Side-chain changes in a minibinder against a Chitinimonas Fe2OG dioxygenase domain-containing protein

Target sequence: MPIGFRAGRQQTGYQTFTFLHVKWPTWLGSRLLGFDGHLIFYPAGSHIPPHIDQVANGCHYRINLVLWQPARGGEFVCHDVQGRPCWSLGRRLFFFRPDQMTHSISRCESRRLVLSLGWALRDR

Starting binder, 90 residues: LLEYYRKFNEVAQNPEKYKDKRELERILREIYEGIKREYKRMSPERLRNYAKLIEHFKYSIADYIKKAAKYDPEAARILAKYYRRIFGEQ

The site on this Fe2OG dioxygenase domain-containing protein combined strand residues, including Glu75, Val77, His79, Thr102, Ser104 and Ser106, with loops around Gln10, His47–Ile52 and Asp80–Gly83. The starting binder met it through Arg6 on helix 1 and Asn49, Tyr50, Lys52, Leu53, His56 and Phe57 on helix 3. All structures and outcomes below are computational predictions, untested by experiment. Every mutation was in the binder, and each design was made from and compared with the current lead, initially the starting sequence.

1. His56Asn with Ser60Tyr ranked worse. His56 had rested against target Val77, Ser104 and Ser106 and hydrogen-bonded to Ser104, while Ser60 only grazed target Pro49 and Pro50. The mutant could not be placed reliably, so the effects of shrinking one side chain and enlarging the other were inseparable.

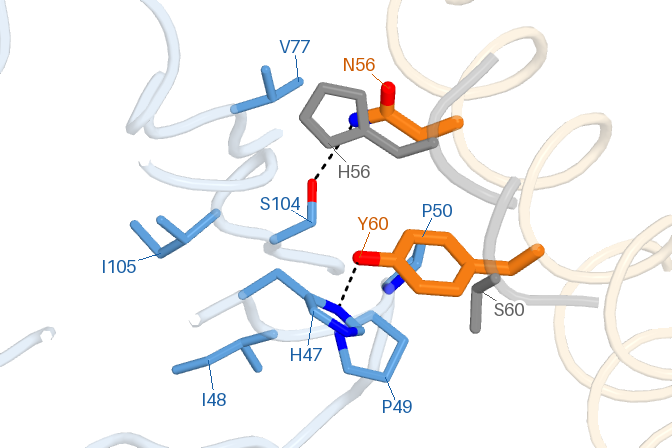
His56Asn and Ser60Tyr near target Pro49, Pro50 and Ser104, with old side chains gray, new ones orange and target residues blue. These views use one predicted model apiece and draw its polar contacts as dashes; the text goes by what most predictions agree on, which may be fewer bonds.

2. Asp63Asn with Lys67Arg, both on helix 3, was predicted to improve binding and became the current lead. Asn63 brushed target His47, where aspartate had made no lasting contact, and Arg67 skimmed target Gln11 as lysine had. Binder Tyr59 newly settled against His47, which may have mattered more than either light touch.

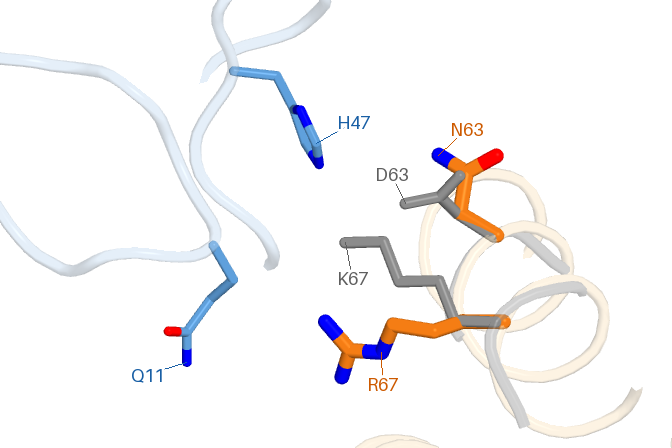
Asp63Asn and Lys67Arg with target Gln11 and His47.

3. Arg6Lys with Phe57Trp came out far behind in the prediction. Arg6 had lain against target Ile52 and hydrogen-bonded to Thr102, and Phe57 had covered target Pro50 and Thr102. No dependable complex emerged. Losing the guanidinium group or enlarging the ring could each have disturbed the fit around Thr102.

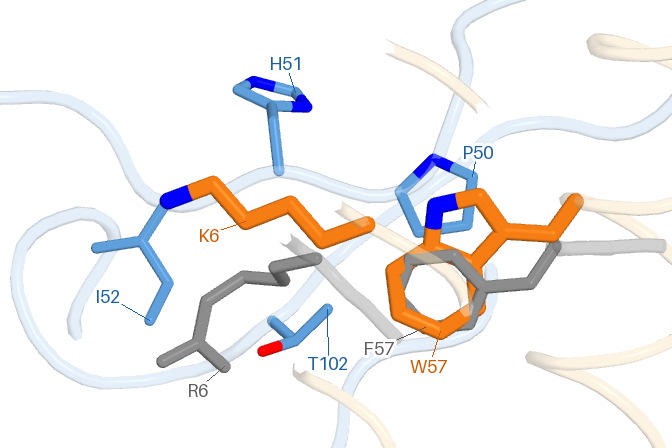
Arg6Lys and Phe57Trp with target Pro50, Ile52 and Thr102.

4. With Asn49Thr and Tyr50Phe, the modelled interaction got stronger, and both were carried forward. Thr49 preserved the backbone hydrogen bond to target His79 and the contact with Gly83. Phe50 still lay along target Val81–Gly83 but lacked tyrosine's hydrogen bonds to that backbone. Those bonds were apparently dispensable, although the contacts did not explain the gain.

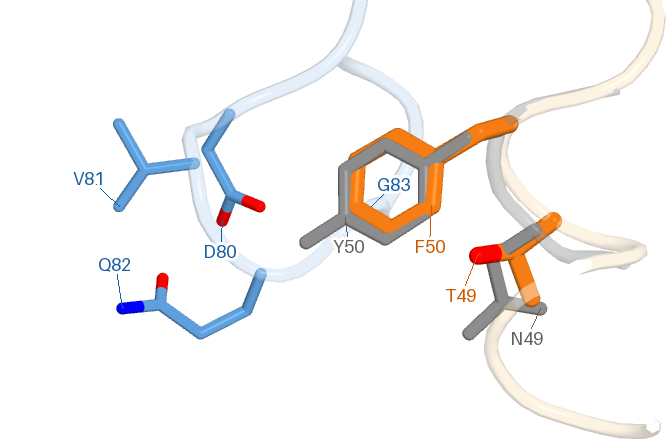
Asn49Thr and Tyr50Phe beside target Asp80–Gly83.

5. Arg6Lys with Lys52Glu was predicted to bind far worse, and its placement was uncertain. Arg6 had contacted target His51, Ile52 and Thr102, while Lys52 had crossed target Val77 and formed a salt bridge with Glu75. Glutamate would put like charges together there, though the accompanying loss of arginine prevented blaming that alone.

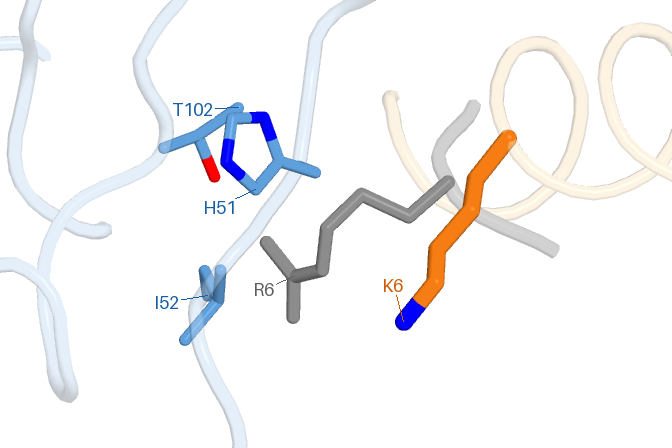
Arg6Lys with target His51, Ile52 and Thr102.

6. His56Tyr with Arg67Asp ranked far worse and gave no trustworthy binding arrangement. Arg67 had no persistent target contact in the current lead, whereas His56 sat among target Pro50, Val77 and Ser104–Ser106, hydrogen-bonded to Ser104. Tyrosine may have been too long for that space, but the charge reversal could also have contributed.

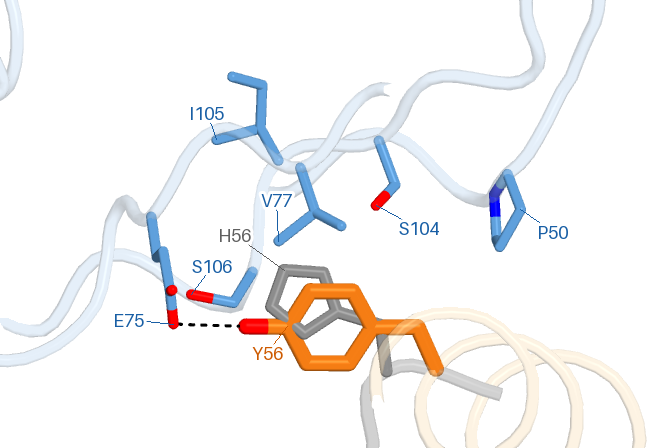
His56Tyr among target Pro50, Val77 and Ser104–Ser106.

7. Leu2Val with Phe57Thr was predicted to impair binding greatly, leaving the binder's position unresolved. Leu2, on helix 1, had only skirted target His79, Asp80 and Thr102. The likelier cause was therefore the loss of the Phe57 ring, since a small polar threonine would cover little of target Pro50 and Thr102.

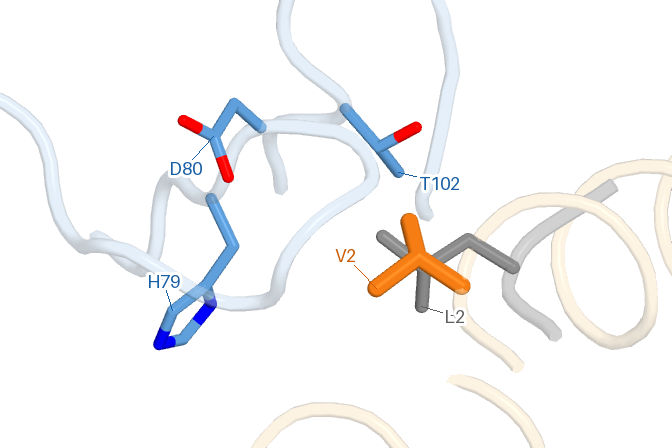
Leu2Val near target His79, Asp80 and Thr102.

8. Asn9Thr with Gln13Glu, both on helix 1, came out ahead in the prediction and became the current lead. Asn9 had grazed target Pro49 and Pro50, but Thr9 held no regular contact, nor did either residue at position 13. The contacts offered no explanation for the improvement.

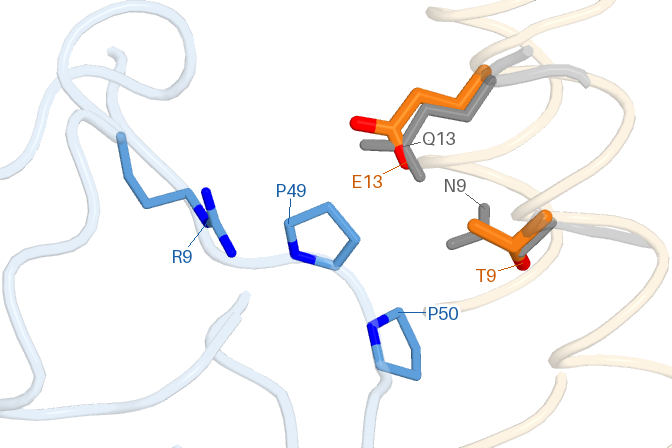
Asn9Thr and Gln13Glu near target Arg9, Pro49 and Pro50.

9. His56Phe weakened the modelled interaction. Phenylalanine kept histidine's contacts with target Pro50, Val77, Ser104 and Ser106 and also reached Glu75, but could not hydrogen-bond to Ser104. Wider contact seemed a poor exchange for a polar partner to that hydroxyl.

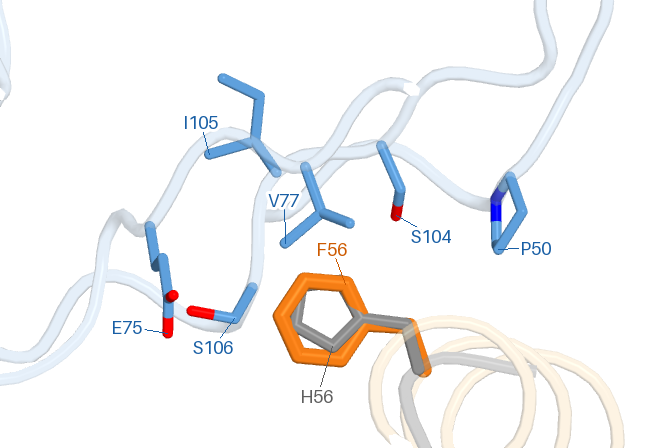
His56Phe with target Pro50, Glu75, Val77, Ser104 and Ser106.

10. His56Val was predicted to bind worse. Valine still touched target Pro50, Ser104 and Ser106 but lost the Ser104 hydrogen bond, and both it and binder Lys52 were out of contact with target Val77. A new hydrogen bond from binder Ser60 to target His47 did not compensate. Small and large nonpolar residues alike appeared ill suited to position 56.

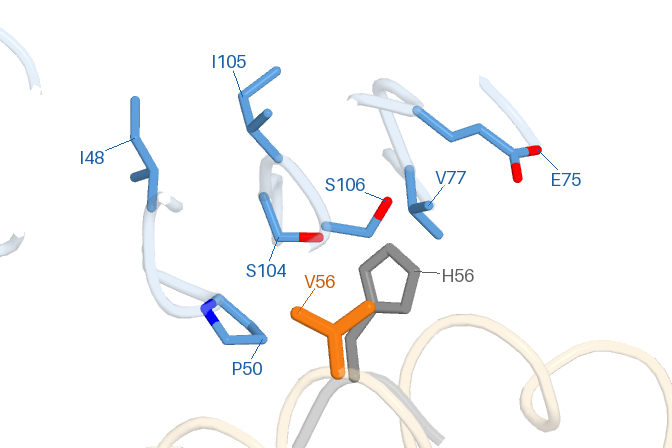
His56Val with target Pro50, Val77, Ser104 and Ser106.

11. Phe50His left predicted binding about the same and was not retained. Histidine only brushed target Asp80–Gly83, a loop phenylalanine had met more closely. Hydrogen bonds gained elsewhere may have offset this: the binder's Thr49 backbone to target His79, Ser60 to target His47, and Tyr64 to the target Gln10 backbone.

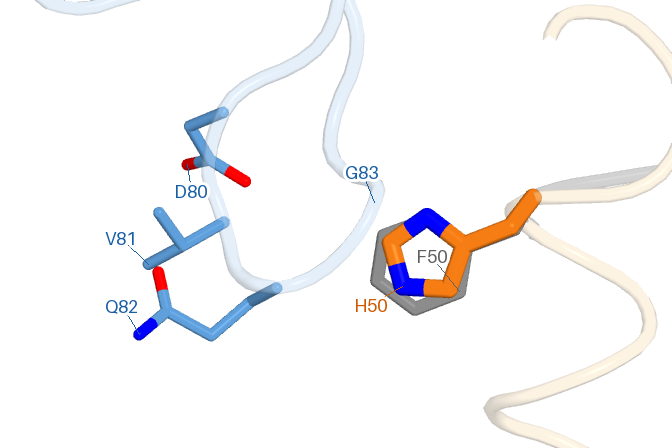
Phe50His beside target Asp80–Gly83.

12. Lys52His with Tyr59His came out far behind in the prediction. His52 stayed against target Val77, but a hydrogen bond replaced the salt bridge to Glu75, as suits a mostly uncharged side chain. His59 lost the hold that tyrosine had on target His47 and Arg107. Either loss could have been responsible.

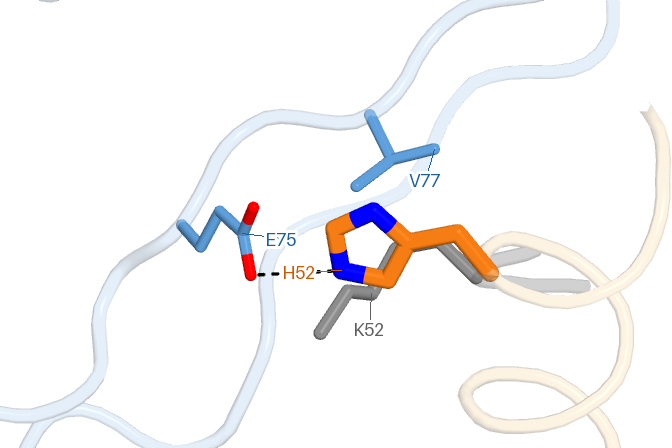
Lys52His with target Glu75 and Val77.

13. Arg46Gln with Phe50Tyr ranked worse. Arg46, on helix 3, had lain against target Gln82 and hydrogen-bonded to its backbone, and the shorter glutamine did neither. Tyr50 formed hydrogen bonds to the backbone of target Val81 and Gly83, but of phenylalanine's packing against Val81–Gly83 it kept only Gly83. The added hydroxyl apparently could not repay these losses.

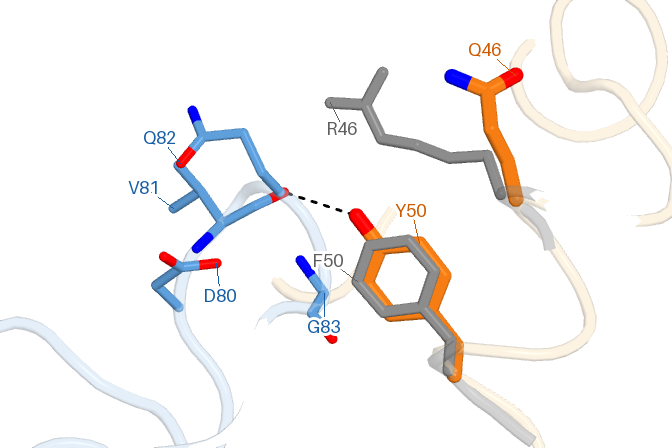
Arg46Gln and Phe50Tyr beside target Asp80–Gly83.

14. With Lys52Asn and Ser60Phe, the modelled interaction became much weaker. Asn52 retained target Val77 but lost the Glu75 salt bridge. Phe60 spread across target His47–Pro50, where serine had met only Pro49. Meanwhile binder His56 lost its packing against target Pro50 and Ser104, and Tyr59 left target His47, although the Thr49 backbone bonded to target His79. The bulky ring may have displaced its neighbours.

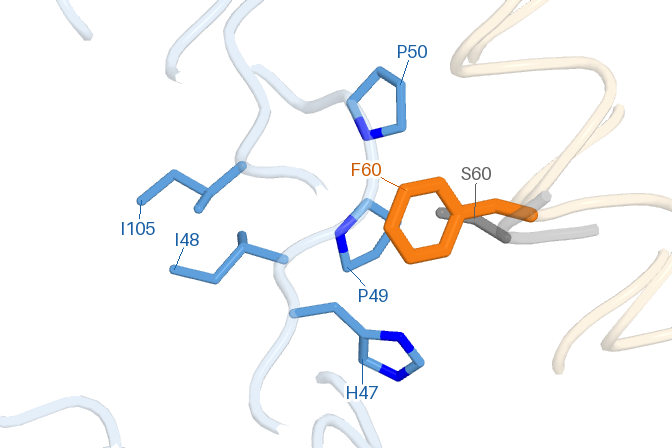
Ser60Phe against target His47–Pro50.

15. His56Asn alone was predicted to improve binding and became the current lead. Asparagine gave up target Val77 and Ser106 but kept the Pro50 contact and the Ser104 hydrogen bond. Binder Ser60 and Tyr64 gained hydrogen bonds to target His47 and the Gln10 backbone, respectively. A compact amide seemed to satisfy Ser104 without crowding. In hindsight this pointed to Ser60Tyr as the problem in design 1, though the background had changed.

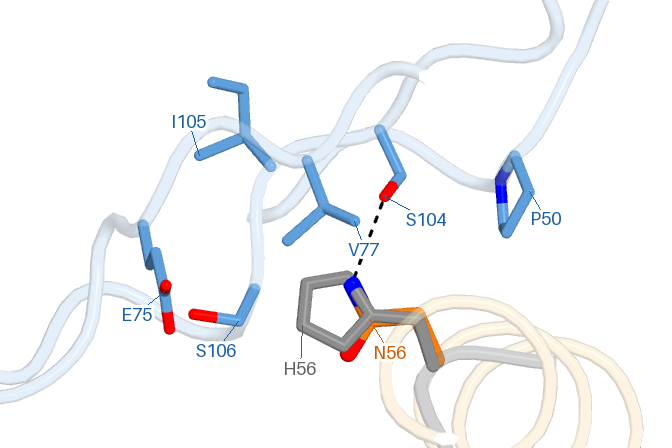
His56Asn with target Pro50, Val77, Ser104 and Ser106.

16. Glu13Ser with Leu53Ala ranked far worse. Glu13 had merely skimmed target Arg9 and Gln10, and serine made no lasting contact. Leu53 had nestled among target Pro50, Val77, His79 and Thr102, which alanine could scarcely reach, probably leaving a gap. Binder Leu2 gained target Thr102 and the Thr49 backbone bonded to target His79, but Phe50 lost target Val81, and the Ser60 and Tyr64 hydrogen bonds disappeared.

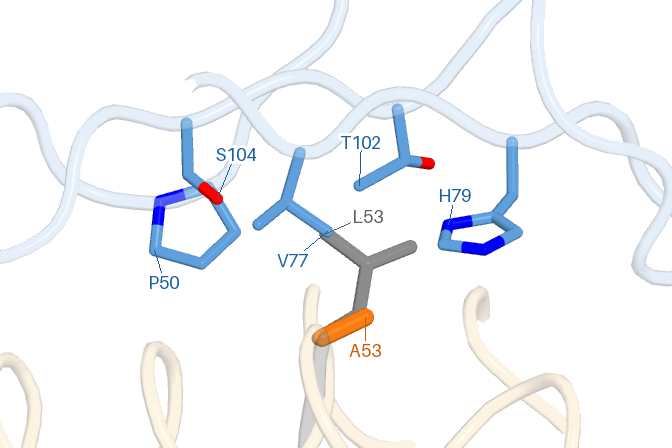
Leu53Ala with target Pro50, Val77, His79 and Thr102.

17. Arg6Met with Tyr59Gly was predicted to bind far worse, with no reliable placement. Methionine could not reproduce arginine's hydrogen bond to target Thr102. Glycine removed the ring that had met target His47 and Arg107, and may also have loosened helix 3. Their separate costs remained unknown.

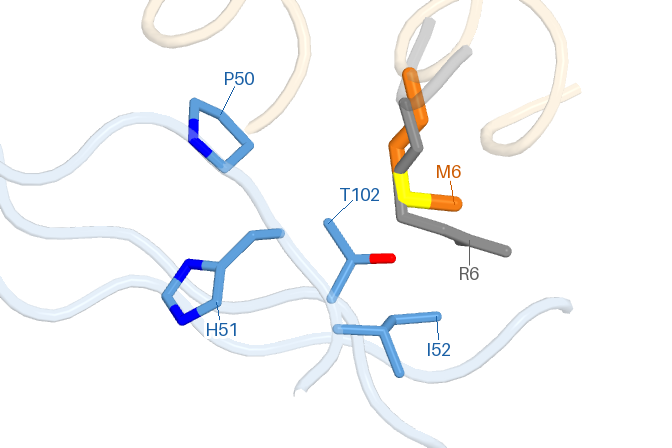
Arg6Met with target Pro50–Ile52 and Thr102.

Design 15 was the best overall, carrying Asn9Thr, Gln13Glu, Asn49Thr, Tyr50Phe, His56Asn, Asp63Asn and Lys67Arg. It ranked far better than the start, and its interface was modelled with confidence.

Final binder: LLEYYRKFTEVAENPEKYKDKRELERILREIYEGIKREYKRMSPERLRTFAKLIENFKYSIANYIKRAAKYDPEAARILAKYYRRIFGEQ

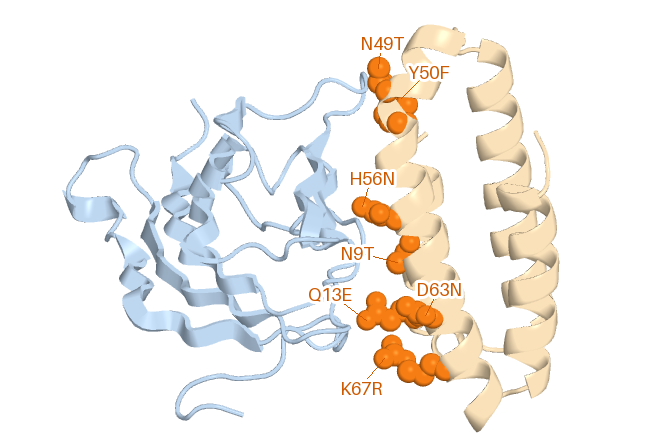
The final complex, with the target pale blue, the binder pale orange and side chains that differ from the start as orange spheres.

The predictions favored a hydrophobic centre, with binder Leu53 and Phe57 covering the target surface around Pro50, Val77 and Thr102, bordered by specific polar partners. These were binder Arg6 for target Thr102, a positive Lys52 for target Glu75, and a compact hydrogen-bonding residue at position 56, best of all asparagine, for target Ser104. At one edge, binder Arg46, Thr49 and Phe50 met the target Val81–Gly83 loop, with histidine tolerated at position 50. At the other, they favored the aromatic Tyr59 against target His47 and Arg107 and a small Ser60 beside His47, while binder Tyr64 reached the target Gln10 backbone.

The predictions disfavored nonpolar residues at binder position 56, large rings at 60, loss of the positive charge at 52, shrinking Leu53 or Tyr59, and the tested replacements of Arg6 and Phe57. Only positions 50 and 56 were varied alone, so the other preferences were inferred from paired mutations.